This site asked a binder to cover exposed hydrophobic side chains while also satisfying the charged groups around them. It lay mostly on the β-strands of a DUF6314 domain-containing protein from Rhodobacterales, where leucines and aromatic rings sat close to acidic and basic residues. The binder was a 118-residue nanobody. All structures and binding effects described here were computed, and experiments might show something different.

Target sequence: MGWLSAFIGSYDVARVIDDRRAAAQSRFEGRAVLSLSSSGAVYRETGALILNGQRFEAERSYLWHEDGGRIWVRFADGREFHDFDPKIGGLASAHLCGADMYRGGYELSDWPRWSVTWDVSGPRKDYRSITTYMPAE

Starting nanobody: QVQLQESGGGLVQAGGSLRLSCTTSGFSDDIIAMSWFRQAPGEEREFVGRIIAKNGDPRYADSVKGRFTISRDNAKNTFYLQMNSLKTEDTAVYYCAAIDFYDFYAYWGQGTQVTVSS

Computed backbone of the complex, before any changes:
């Protein structure tokens, strides 16, 4: 079985967003579930964005699959997002959304806790986020 | 390209009314919520209210409940803040903010000044 199976499960999610454009910090608190599917796995994240002390309920999904020794992540509608090395982590493939560039990295060395960093820059967005995943019971 | 533009600010006497507009473009399918915040000189930015884009569900800060109403015009991607029974403590720069689905990023407008005179 491939490396994808190691990620299957439920997680407590904490995200800190350092918004350089607004010179402000926000957070996300919630859960993520990676569930097996016929073509890989479905990632589902639910929780709240906390902005200036106010909670905004939020949810999103991604599609994960393993191919060529890498995990490929797609948006729920199937558009490509990025891929990464599930053995050691490291830099994800860069993603361009309009004129905003997304540069991500996976940190897996503290397994089963793991984290993902996104550095996003462009005319509309300028932020860095760090998301920590902690396996949940 | 995503843009937010507030308008409708100005000078009004206490007890009066004012309607602010926030016109959005470029992310009608990407918005989770639209929110209004305000900031008086020397103070921290304060939550005023928000509306959930999907279902129109509003929520307001206690300081403005019953006086302020958020609404939207689906045809024009415009969100409104109707401010009634204005008080001098409502004097501030008012900002709209939109939270997108893509990465939960909050976009901010430039702000519009509201001044309530006694």
């Amino acid at each position: 079985m491939g490396w994808l199976s190691a990620f299957i499960g439920s997680y407590d999610v904490a995200r800190v967003i350092d918004d350089r454009r607004a010179a402000a910090q926000s957070r996300f608190e919630g859960r993520a579930v990676l569930s097996l599917s016929s073509s890989g796995a479905v990632y589902r994240e639910t929780g709240a964005l906390i902005l200036n002390g106010q909670r905004f309920e939020a949810e999103r999904s991604y599609l994960w699959h393993e191919d060529g020794g890498r995990i490929w992540v797609r948006f729920a509608d199937g558009r490509e997002f990025h891929d990464f090395d599930p053995k050691i982590g490291g830099l994800a493939s860069a993603h361009l959304c309009g004129a905003d560039m997304y540069r991500g990295g996976y940190e897996l060395s503290d397994w089963p806790r793991w984290s993902v960093t996104w550095d996003v820059s462009g005319p509309r967005k300028d932020y860095r986020s760090i998301t920590t995943y902690m396996p949940a019971e | 390209q995503v843009q937010l533009q507030e308008s409708g600010g100005g000078l009004v006497q206490a007890g009066g009314s004012l309607r602010l507009s926030c016109t959005t473009s470029g992310f009608s399918d990407d918005i989770i919520a639209m929110s209004w915040f305000r900031q008086a000189p020397g103070e921290e930015r304060e939550f005023v209210g928000r509306i959930i884009a999907k279902n129109g569900d509003p929520r307001y800060a206690d300081s403005v409940k019953g006086r302020f109403t958020i609404s939207r015009d689906n045809a024009k991607n415009t969100f409104y803040l109707q401010m009634n029974s204005l008080k001098t403590e409502d004097t501030a720069v008012y900002y709209c903010a939109a939270i997108d689905f893509y990465d939960f990023y909050a976009y901010w407008g430039q702000g519009t000044q509201v001044t309530v005179s006694s």

Residues were numbered sequentially along each chain, without an antibody numbering scheme. In the starting model, CDR3 supplied most of the contacts, while CDR1, CDR2 and the framework met the target around its Leu51 and Phe56. Every swap was made in the binder, and each step was compared with the incumbent, the best design up to that point.

In step 1, the predicted change in binding for p.Ile99Glu, p.Phe104Gly and p.Ala106Asp was a large decrease. All three lay in CDR3. Binder Ile99 had rested against target Leu49 and Phe56, and binder Phe104 had nestled among target Phe28, Leu49, Ala58, Glu59 and Arg60. Binder Ala106 had only grazed target Asp19 and Leu51. The variant could not be placed reliably on the target. Removing a ring and adding two acids probably suited this largely hydrophobic patch poorly, although the effects could not be separated. The starting design remained the incumbent.

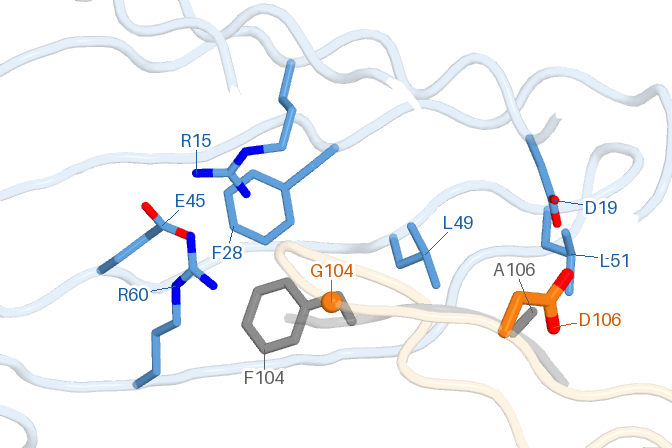
Swaps p.Phe104Gly and p.Ala106Asp are overlaid on the earlier pose, with old side chains gray, new ones orange and target residues, including Phe28, Leu49 and Leu51, blue. Throughout, dashed lines are the polar contacts of just the one model drawn; the text counts only contacts that most of the models share.

Step 2 looked at p.Tyr102Thr, p.Asp103Lys and p.Tyr105Trp, and the prediction was sharply reduced binding. In CDR3, binder Tyr102 had made a backbone hydrogen bond to target Arg60 and touched target Phe75. Binder Asp103 had formed a salt bridge with target Lys125 and hydrogen bonds with target Tyr127 and the target's own Tyr102. Binder Tyr105 had hydrogen-bonded to target Asp19. No dependable binding mode emerged. Putting a lysine opposite a lysine was one plausible cause, and none of the swaps was kept.

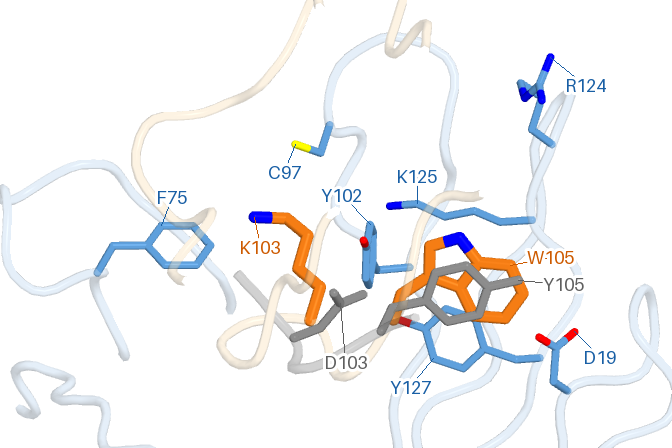
Swaps p.Tyr105Trp and p.Asp103Lys are shown with target Asp19, Tyr102, Lys125 and Tyr127.

When p.Asp100Glu, p.Phe101Arg and p.Phe104Tyr were modeled in step 3, the complex was destabilized. Binder Asp100 had paired with target Lys125, while binder Phe101 had lightly brushed target Glu59 and Arg60. These CDR3 swaps lengthened the acid, brought a positive charge near an arginine and added a hydroxyl to a closely surrounded ring. Any of them might have been costly, but the new geometry was too uncertain to say which. The incumbent stayed.

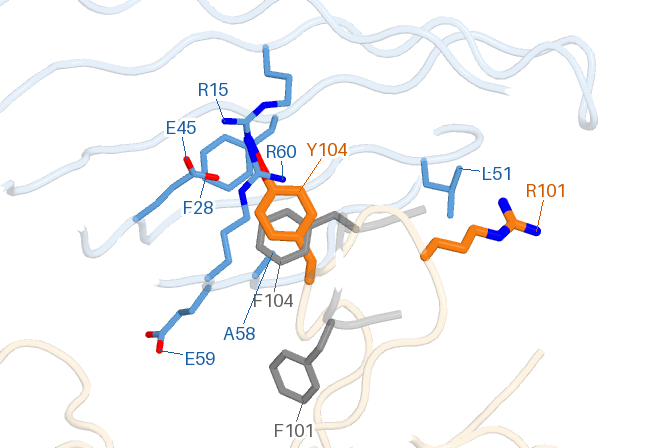
Swaps p.Phe104Tyr and p.Phe101Arg appear beside target Phe28, Glu59 and Arg60.

Against the incumbent, step 4's p.Ser35Glu, p.Phe104Val and p.Tyr107Phe were predicted to lose heavily on binding. Binder Ser35, in CDR1, had sat at the edge of target Phe56. Binder Tyr107, in CDR3, had lain against target Arg124 and Lys125 and hydrogen-bonded to the lysine. With no trustworthy placement for the variant, the possible causes included a charge beside an aromatic ring, a smaller side chain at binder position 104 and a missing hydroxyl. The set was dropped.

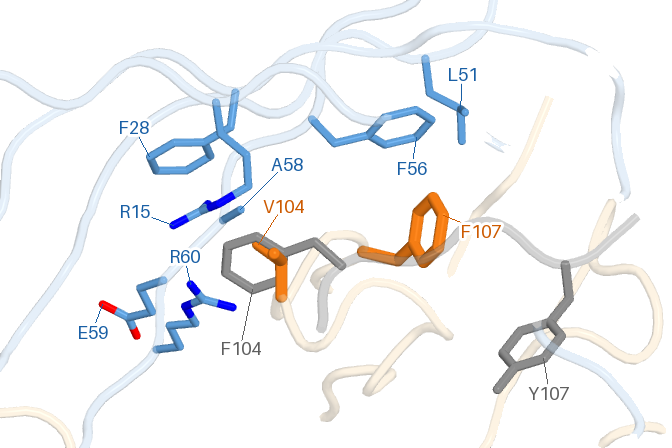
Swaps p.Phe104Val and p.Tyr107Phe are drawn with target Phe28, Phe56, Ala58 and Arg60.

Under p.Ile32Gly, in step 5, predicted binding was far worse. This CDR1 isoleucine had made only glancing contact with target Glu57 and Ala58, so its contacts did not explain the size of the loss or the lack of a settled pose. Glycine may have loosened the loop or removed support within the nanobody. The isoleucine was retained.

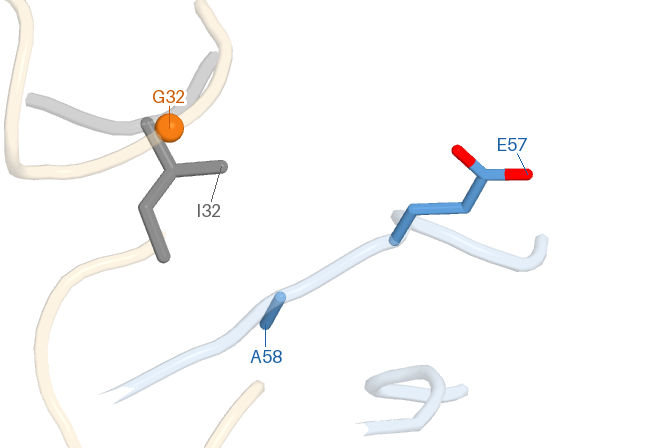
Swap p.Ile32Gly is overlaid on the earlier pose near target Glu57 and Ala58.

In step 6, the computed change in binding for p.Ser28Glu was an increase. The CDR1 serine had made no consistent contact, whereas the glutamate just reached target Arg124. Binder Gln1 lost its contact with that arginine. Attraction between the new acid and the basic target loop could have accounted for the gain, though no salt bridge was seen. This variant became the incumbent, and binder Glu28 was carried forward.

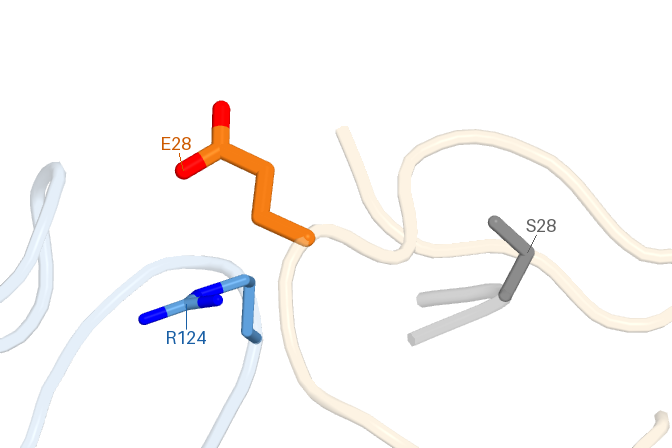
Swap p.Ser28Glu is shown near target Arg124, with the old binder overlaid on the new pose.

Step 7 examined p.Ala33Ile, and the predicted call was much weaker binding. The CDR1 alanine had sat against target Phe56. With isoleucine there, the nanobody adopted a different pose in which that residue had no stable partner on the target. The branched side chain may not have fitted the arrangement that this version of the binder preferred. The incumbent was unchanged.

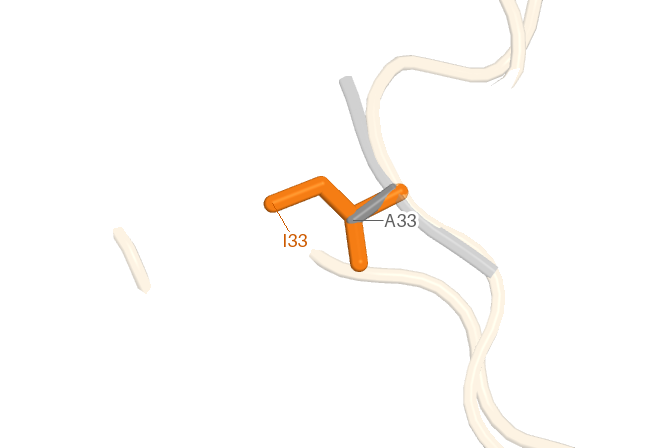
Swap p.Ala33Ile is shown with the old binder overlaid on the new pose and no target residue near enough to draw.

When p.Tyr105Glu was modeled in step 8, the complex was strongly destabilized. In the incumbent, this CDR3 tyrosine lay against target Asp19, Lys125 and Tyr127, with hydrogen bonds to target Asp19 and the backbone of target Asp126. The variant found no convincing position. Glutamate removed the aromatic surface and probably brought a repelling charge toward target Asp19, and the swap was discarded.

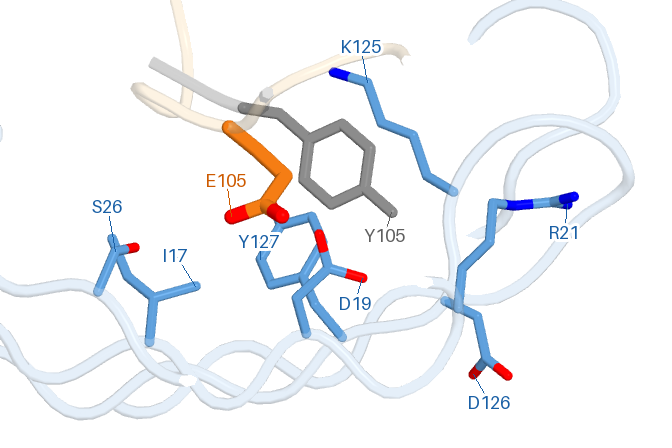
Swap p.Tyr105Glu appears among target Asp19, Lys125, Asp126 and Tyr127.

Set against the incumbent in step 9, p.Tyr102Lys, p.Asp103Gly and p.Phe104Asn were expected to bind far less well. The original CDR3 residues had stretched from target Phe75 and Arg79, past target Lys125 and Tyr127, to target Phe28 and Leu49. Two rings and a salt-bridging acid disappeared together, and the resulting pose was unreliable, so no single swap could be blamed. None was adopted.

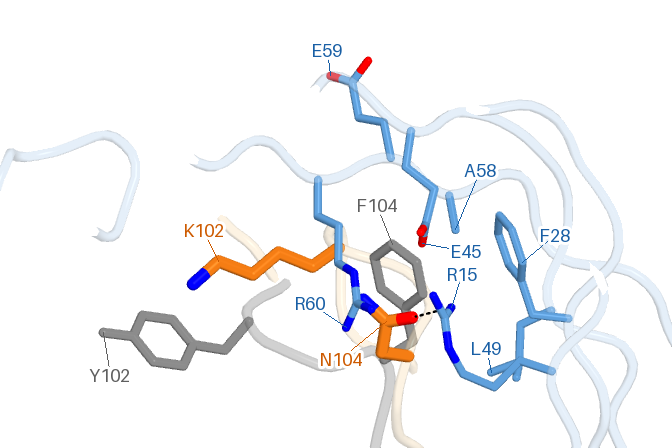
Swaps p.Phe104Asn and p.Tyr102Lys are drawn with target Phe28, Glu45, Leu49 and Arg60.

Under step 10's p.Ala106Asn, modeled binding was about the same. The asparagine touched target Leu51 just as the alanine had. Elsewhere, binder Val2, Ser35 and Trp108 lost contact with target Arg124, Phe56 and Leu51, respectively, at little apparent net cost. This CDR3 position seemed to have room for a somewhat larger, neutral side chain, but without a gain the alanine stayed.

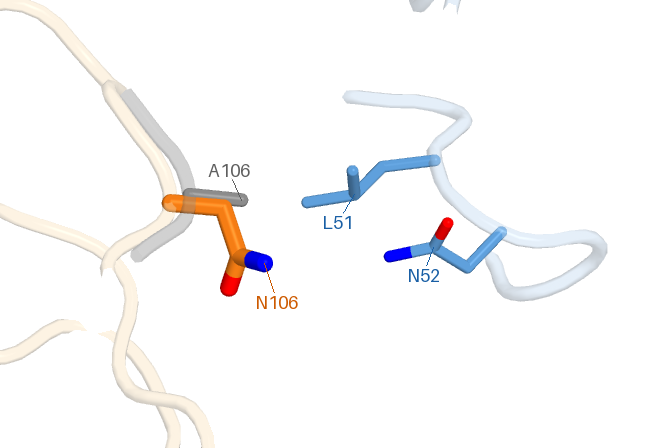
Swap p.Ala106Asn is shown beside target Leu51 and Asn52.

In step 11, the predicted effect of p.Phe104Gly on binding was a steep decrease. This isolated one of the swaps from step 1. Without the ring that had lain among target Phe28, Leu49 and the strand from Ala58 to Arg60, the nanobody had no well-defined placement. The phenylalanine probably anchored CDR3, and glycine would both empty that space and make the loop more flexible. The incumbent held.

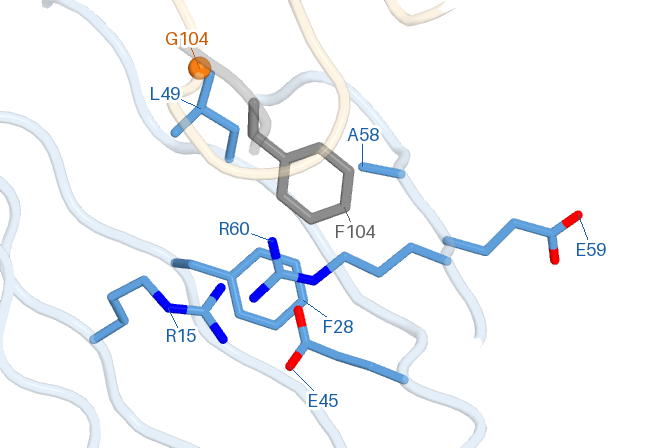
Swap p.Phe104Gly is overlaid on the earlier pose among target Phe28, Leu49, Ala58 and Arg60.

Step 12 looked at p.Ile32Pro, p.Ile99Glu and p.Phe104Pro, for which the prediction was greatly reduced binding. The swaps replaced the CDR1 residue that had skimmed target Glu57 and Ala58, along with both CDR3 side chains that had covered target Leu49. No credible pose resulted. Proline restricts the backbone and removes its hydrogen-bond donor, so distorted loops may have compounded the loss of hydrophobic contact. The set was not kept.

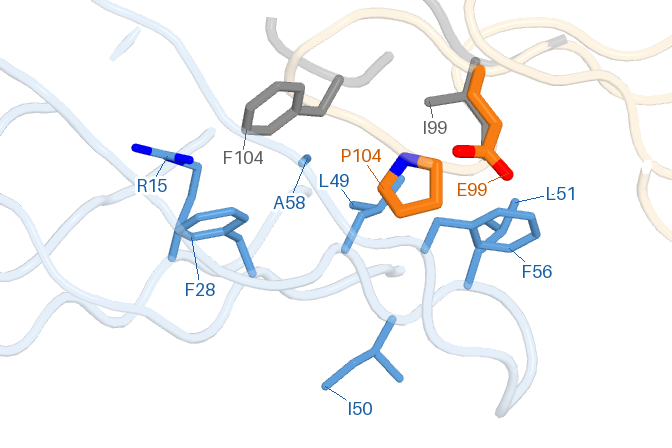
Swaps p.Phe104Pro and p.Ile99Glu are overlaid on the earlier pose with target Phe28, Leu49 and Phe56.

When p.Asp103Tyr, p.Phe104Tyr and p.Tyr105Leu were modeled in step 13, the complex became much less stable. CDR3 gave up the acid that had paired with target Lys125 and the ring that had met target Asp19, while gaining a hydroxyl on the ring that had faced target Phe28. New contacts could not be assigned with confidence. Because p.Phe104Tyr had also appeared in the milder loss of step 3, the other swaps probably contributed. The incumbent remained.

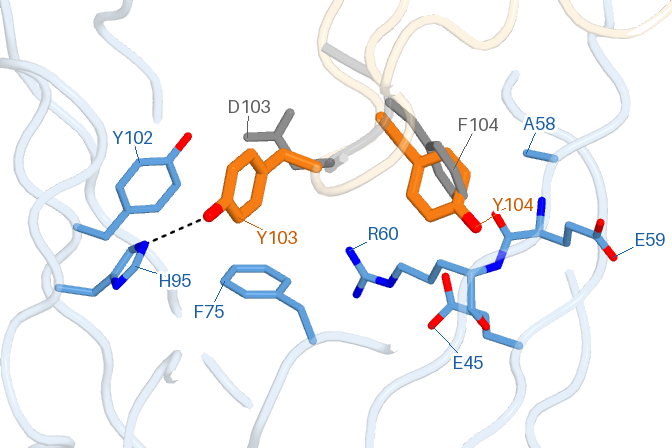
Swaps p.Phe104Tyr and p.Asp103Tyr appear with target Glu45, Arg60, Phe75 and Tyr102.

Against the incumbent, p.Tyr102His in step 14 was predicted to lose on binding. The histidine kept the backbone hydrogen bond to target Arg60 and the contact with target Phe75, and it also touched target Tyr102. However, it lacked the hydrogen bond that the binder's tyrosine had made to target Arg79. The added contact apparently did not make up for that bond in this setting, and the swap was declined.

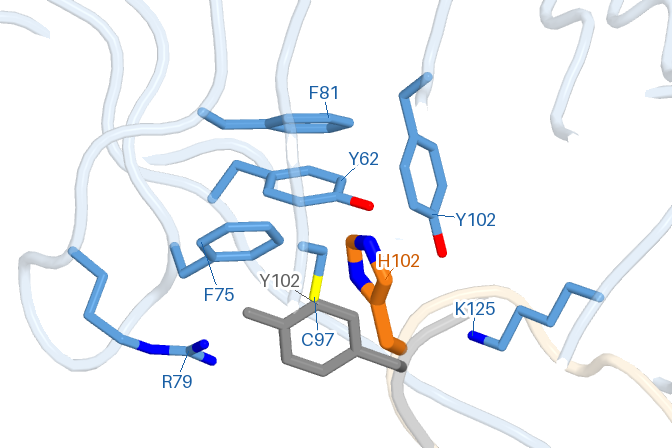
Binder swap p.Tyr102His is shown with target Phe75, Arg79 and Tyr102.

Under p.Asp103Phe, in step 15, computed binding was much worse. This CDR3 aspartate had hydrogen-bonded to target Tyr102 and Tyr127 and formed a salt bridge with target Lys125. Phenylalanine could supply none of those bonds, and the variant's position was left uncertain. The result suggested that this polar part of the site preferred a small acid to hydrophobic bulk. The aspartate stayed.

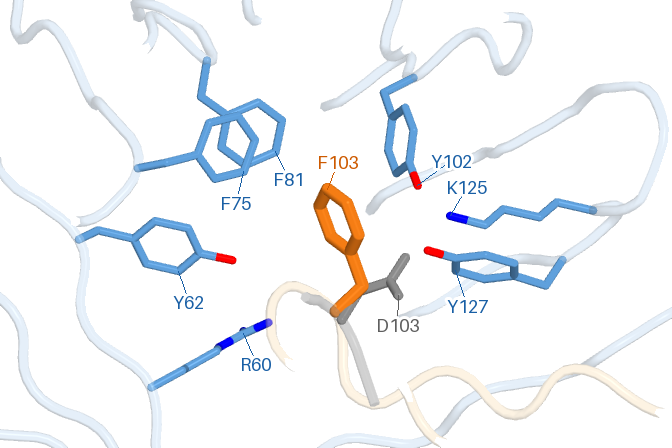
Swap p.Asp103Phe is drawn among target Tyr62, Tyr102, Lys125 and Tyr127.

In step 16, the predicted change in binding for p.Ala33Ile, p.Tyr102Asp and p.Tyr105Phe was a large increase. Binder Ile33 now held the CDR1 contact with target Phe56. Binder Asp102 exchanged the tyrosine's contacts with target Arg60, Phe75 and Arg79 for a hydrogen bond and close contact with target Tyr102. Binder Phe105 lost the tyrosine's hydrogen bonds but still lay against target Asp19, Lys125 and Tyr127, which suggested that the ring mattered more than the hydroxyl.

The rest of the interface also adjusted. Binder framework residues Phe37 and Phe47 reached target Phe56, and binder Phe101 reached target Tyr62, while binder Asp103 lost its hydrogen bond to target Tyr102 and its salt bridge with target Lys125. Since p.Ala33Ile alone had fared badly, the CDR3 swaps may have let the nanobody settle in a way that made room for it. No single swap could be credited, and all three entered the new incumbent.

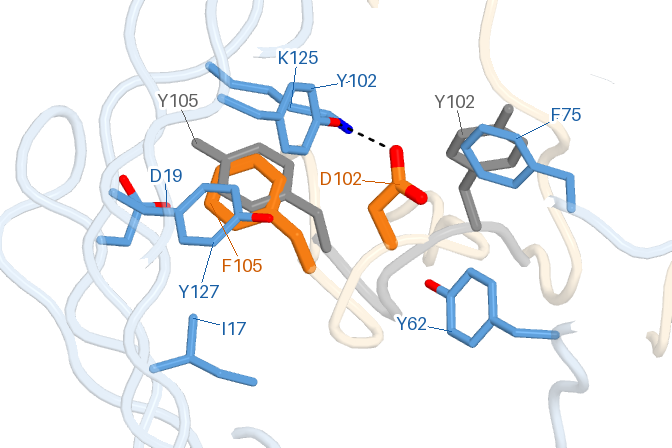
Binder swaps p.Tyr102Asp and p.Tyr105Phe are shown with target Asp19, Tyr102, Lys125 and Tyr127.

Step 17 examined p.Phe104Asn, and the predicted call was far weaker binding. The asparagine still touched target Phe28 and made a hydrogen bond to target Glu45, but it lost the ring's contacts with target Leu49, Ala58, Glu59 and Arg60. Binder Phe101 shifted from target Arg60 toward target Phe56, Glu57 and Ala58, while binder Phe47 and Ile99 parted from target Phe56 and Leu49, respectively. A hydrogen bond seemed a poor substitute for broad aromatic packing, and the swap was rejected.

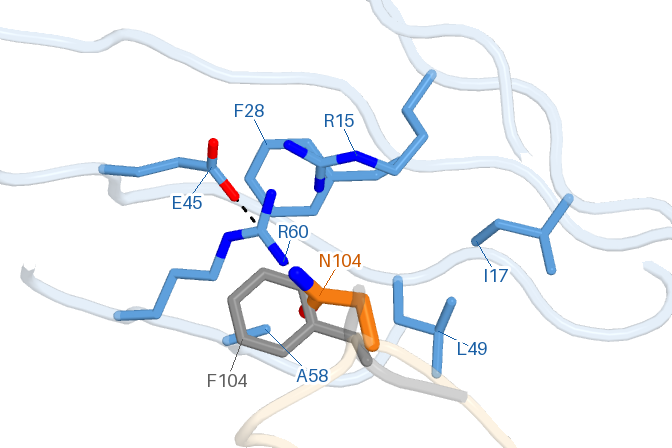
Swap p.Phe104Asn appears among target Phe28, Glu45, Leu49 and Arg60.

The best design overall was the incumbent from step 16, which carried p.Ser28Glu, p.Ala33Ile, p.Tyr102Asp and p.Tyr105Phe. It was predicted to bind far better than the start, and its interface was modeled with confidence.

Final nanobody: QVQLQESGGGLVQAGGSLRLSCTTSGFEDDIIIMSWFRQAPGEEREFVGRIIAKNGDPRYADSVKGRFTISRDNAKNTFYLQMNSLKTEDTAVYYCAAIDFDDFFAYWGQGTQVTVSS

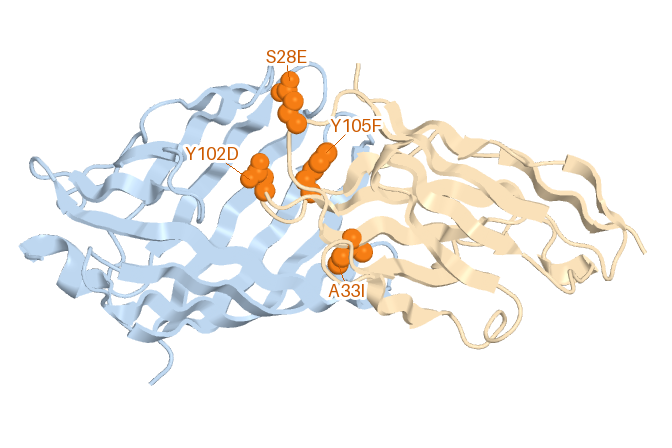
The whole final complex is shown with the target pale blue, the binder pale orange and the side chains that differ from the start as orange spheres.

The predictions favored a binder that covered the target's strands with hydrophobic side chains. The clearest preference was for phenylalanine at binder position 104, against target Phe28, Leu49 and Ala58 to Arg60. Binder position 105 suited tyrosine or phenylalanine beside target Asp19, Lys125 and Tyr127. In the final model, target Phe56 was surrounded by binder Ile33, Ser35, Phe37, Phe47, Arg50 and Ile99, so the framework carried part of the interface too.

Around that core, the predictions favored acids where the target offered basic groups or hydrogen-bond donors. In the final model, binder Asp100 paired with target Lys125, and binder Asp103 paired with target Arg15 while hydrogen-bonding to target Tyr127 and Ser129. Binder Asp102 bonded to target Tyr102, and binder Glu28 to the backbone of target Gly98. The binder changes to avoid were a small or polar residue at 104, an acid at 105, hydrophobic bulk at 103, glycine at 32 and, less severely, histidine at 102. Isoleucine at binder position 33 was favored only in the company of binder Asp102 and Phe105, so the predictions supported keeping those three together.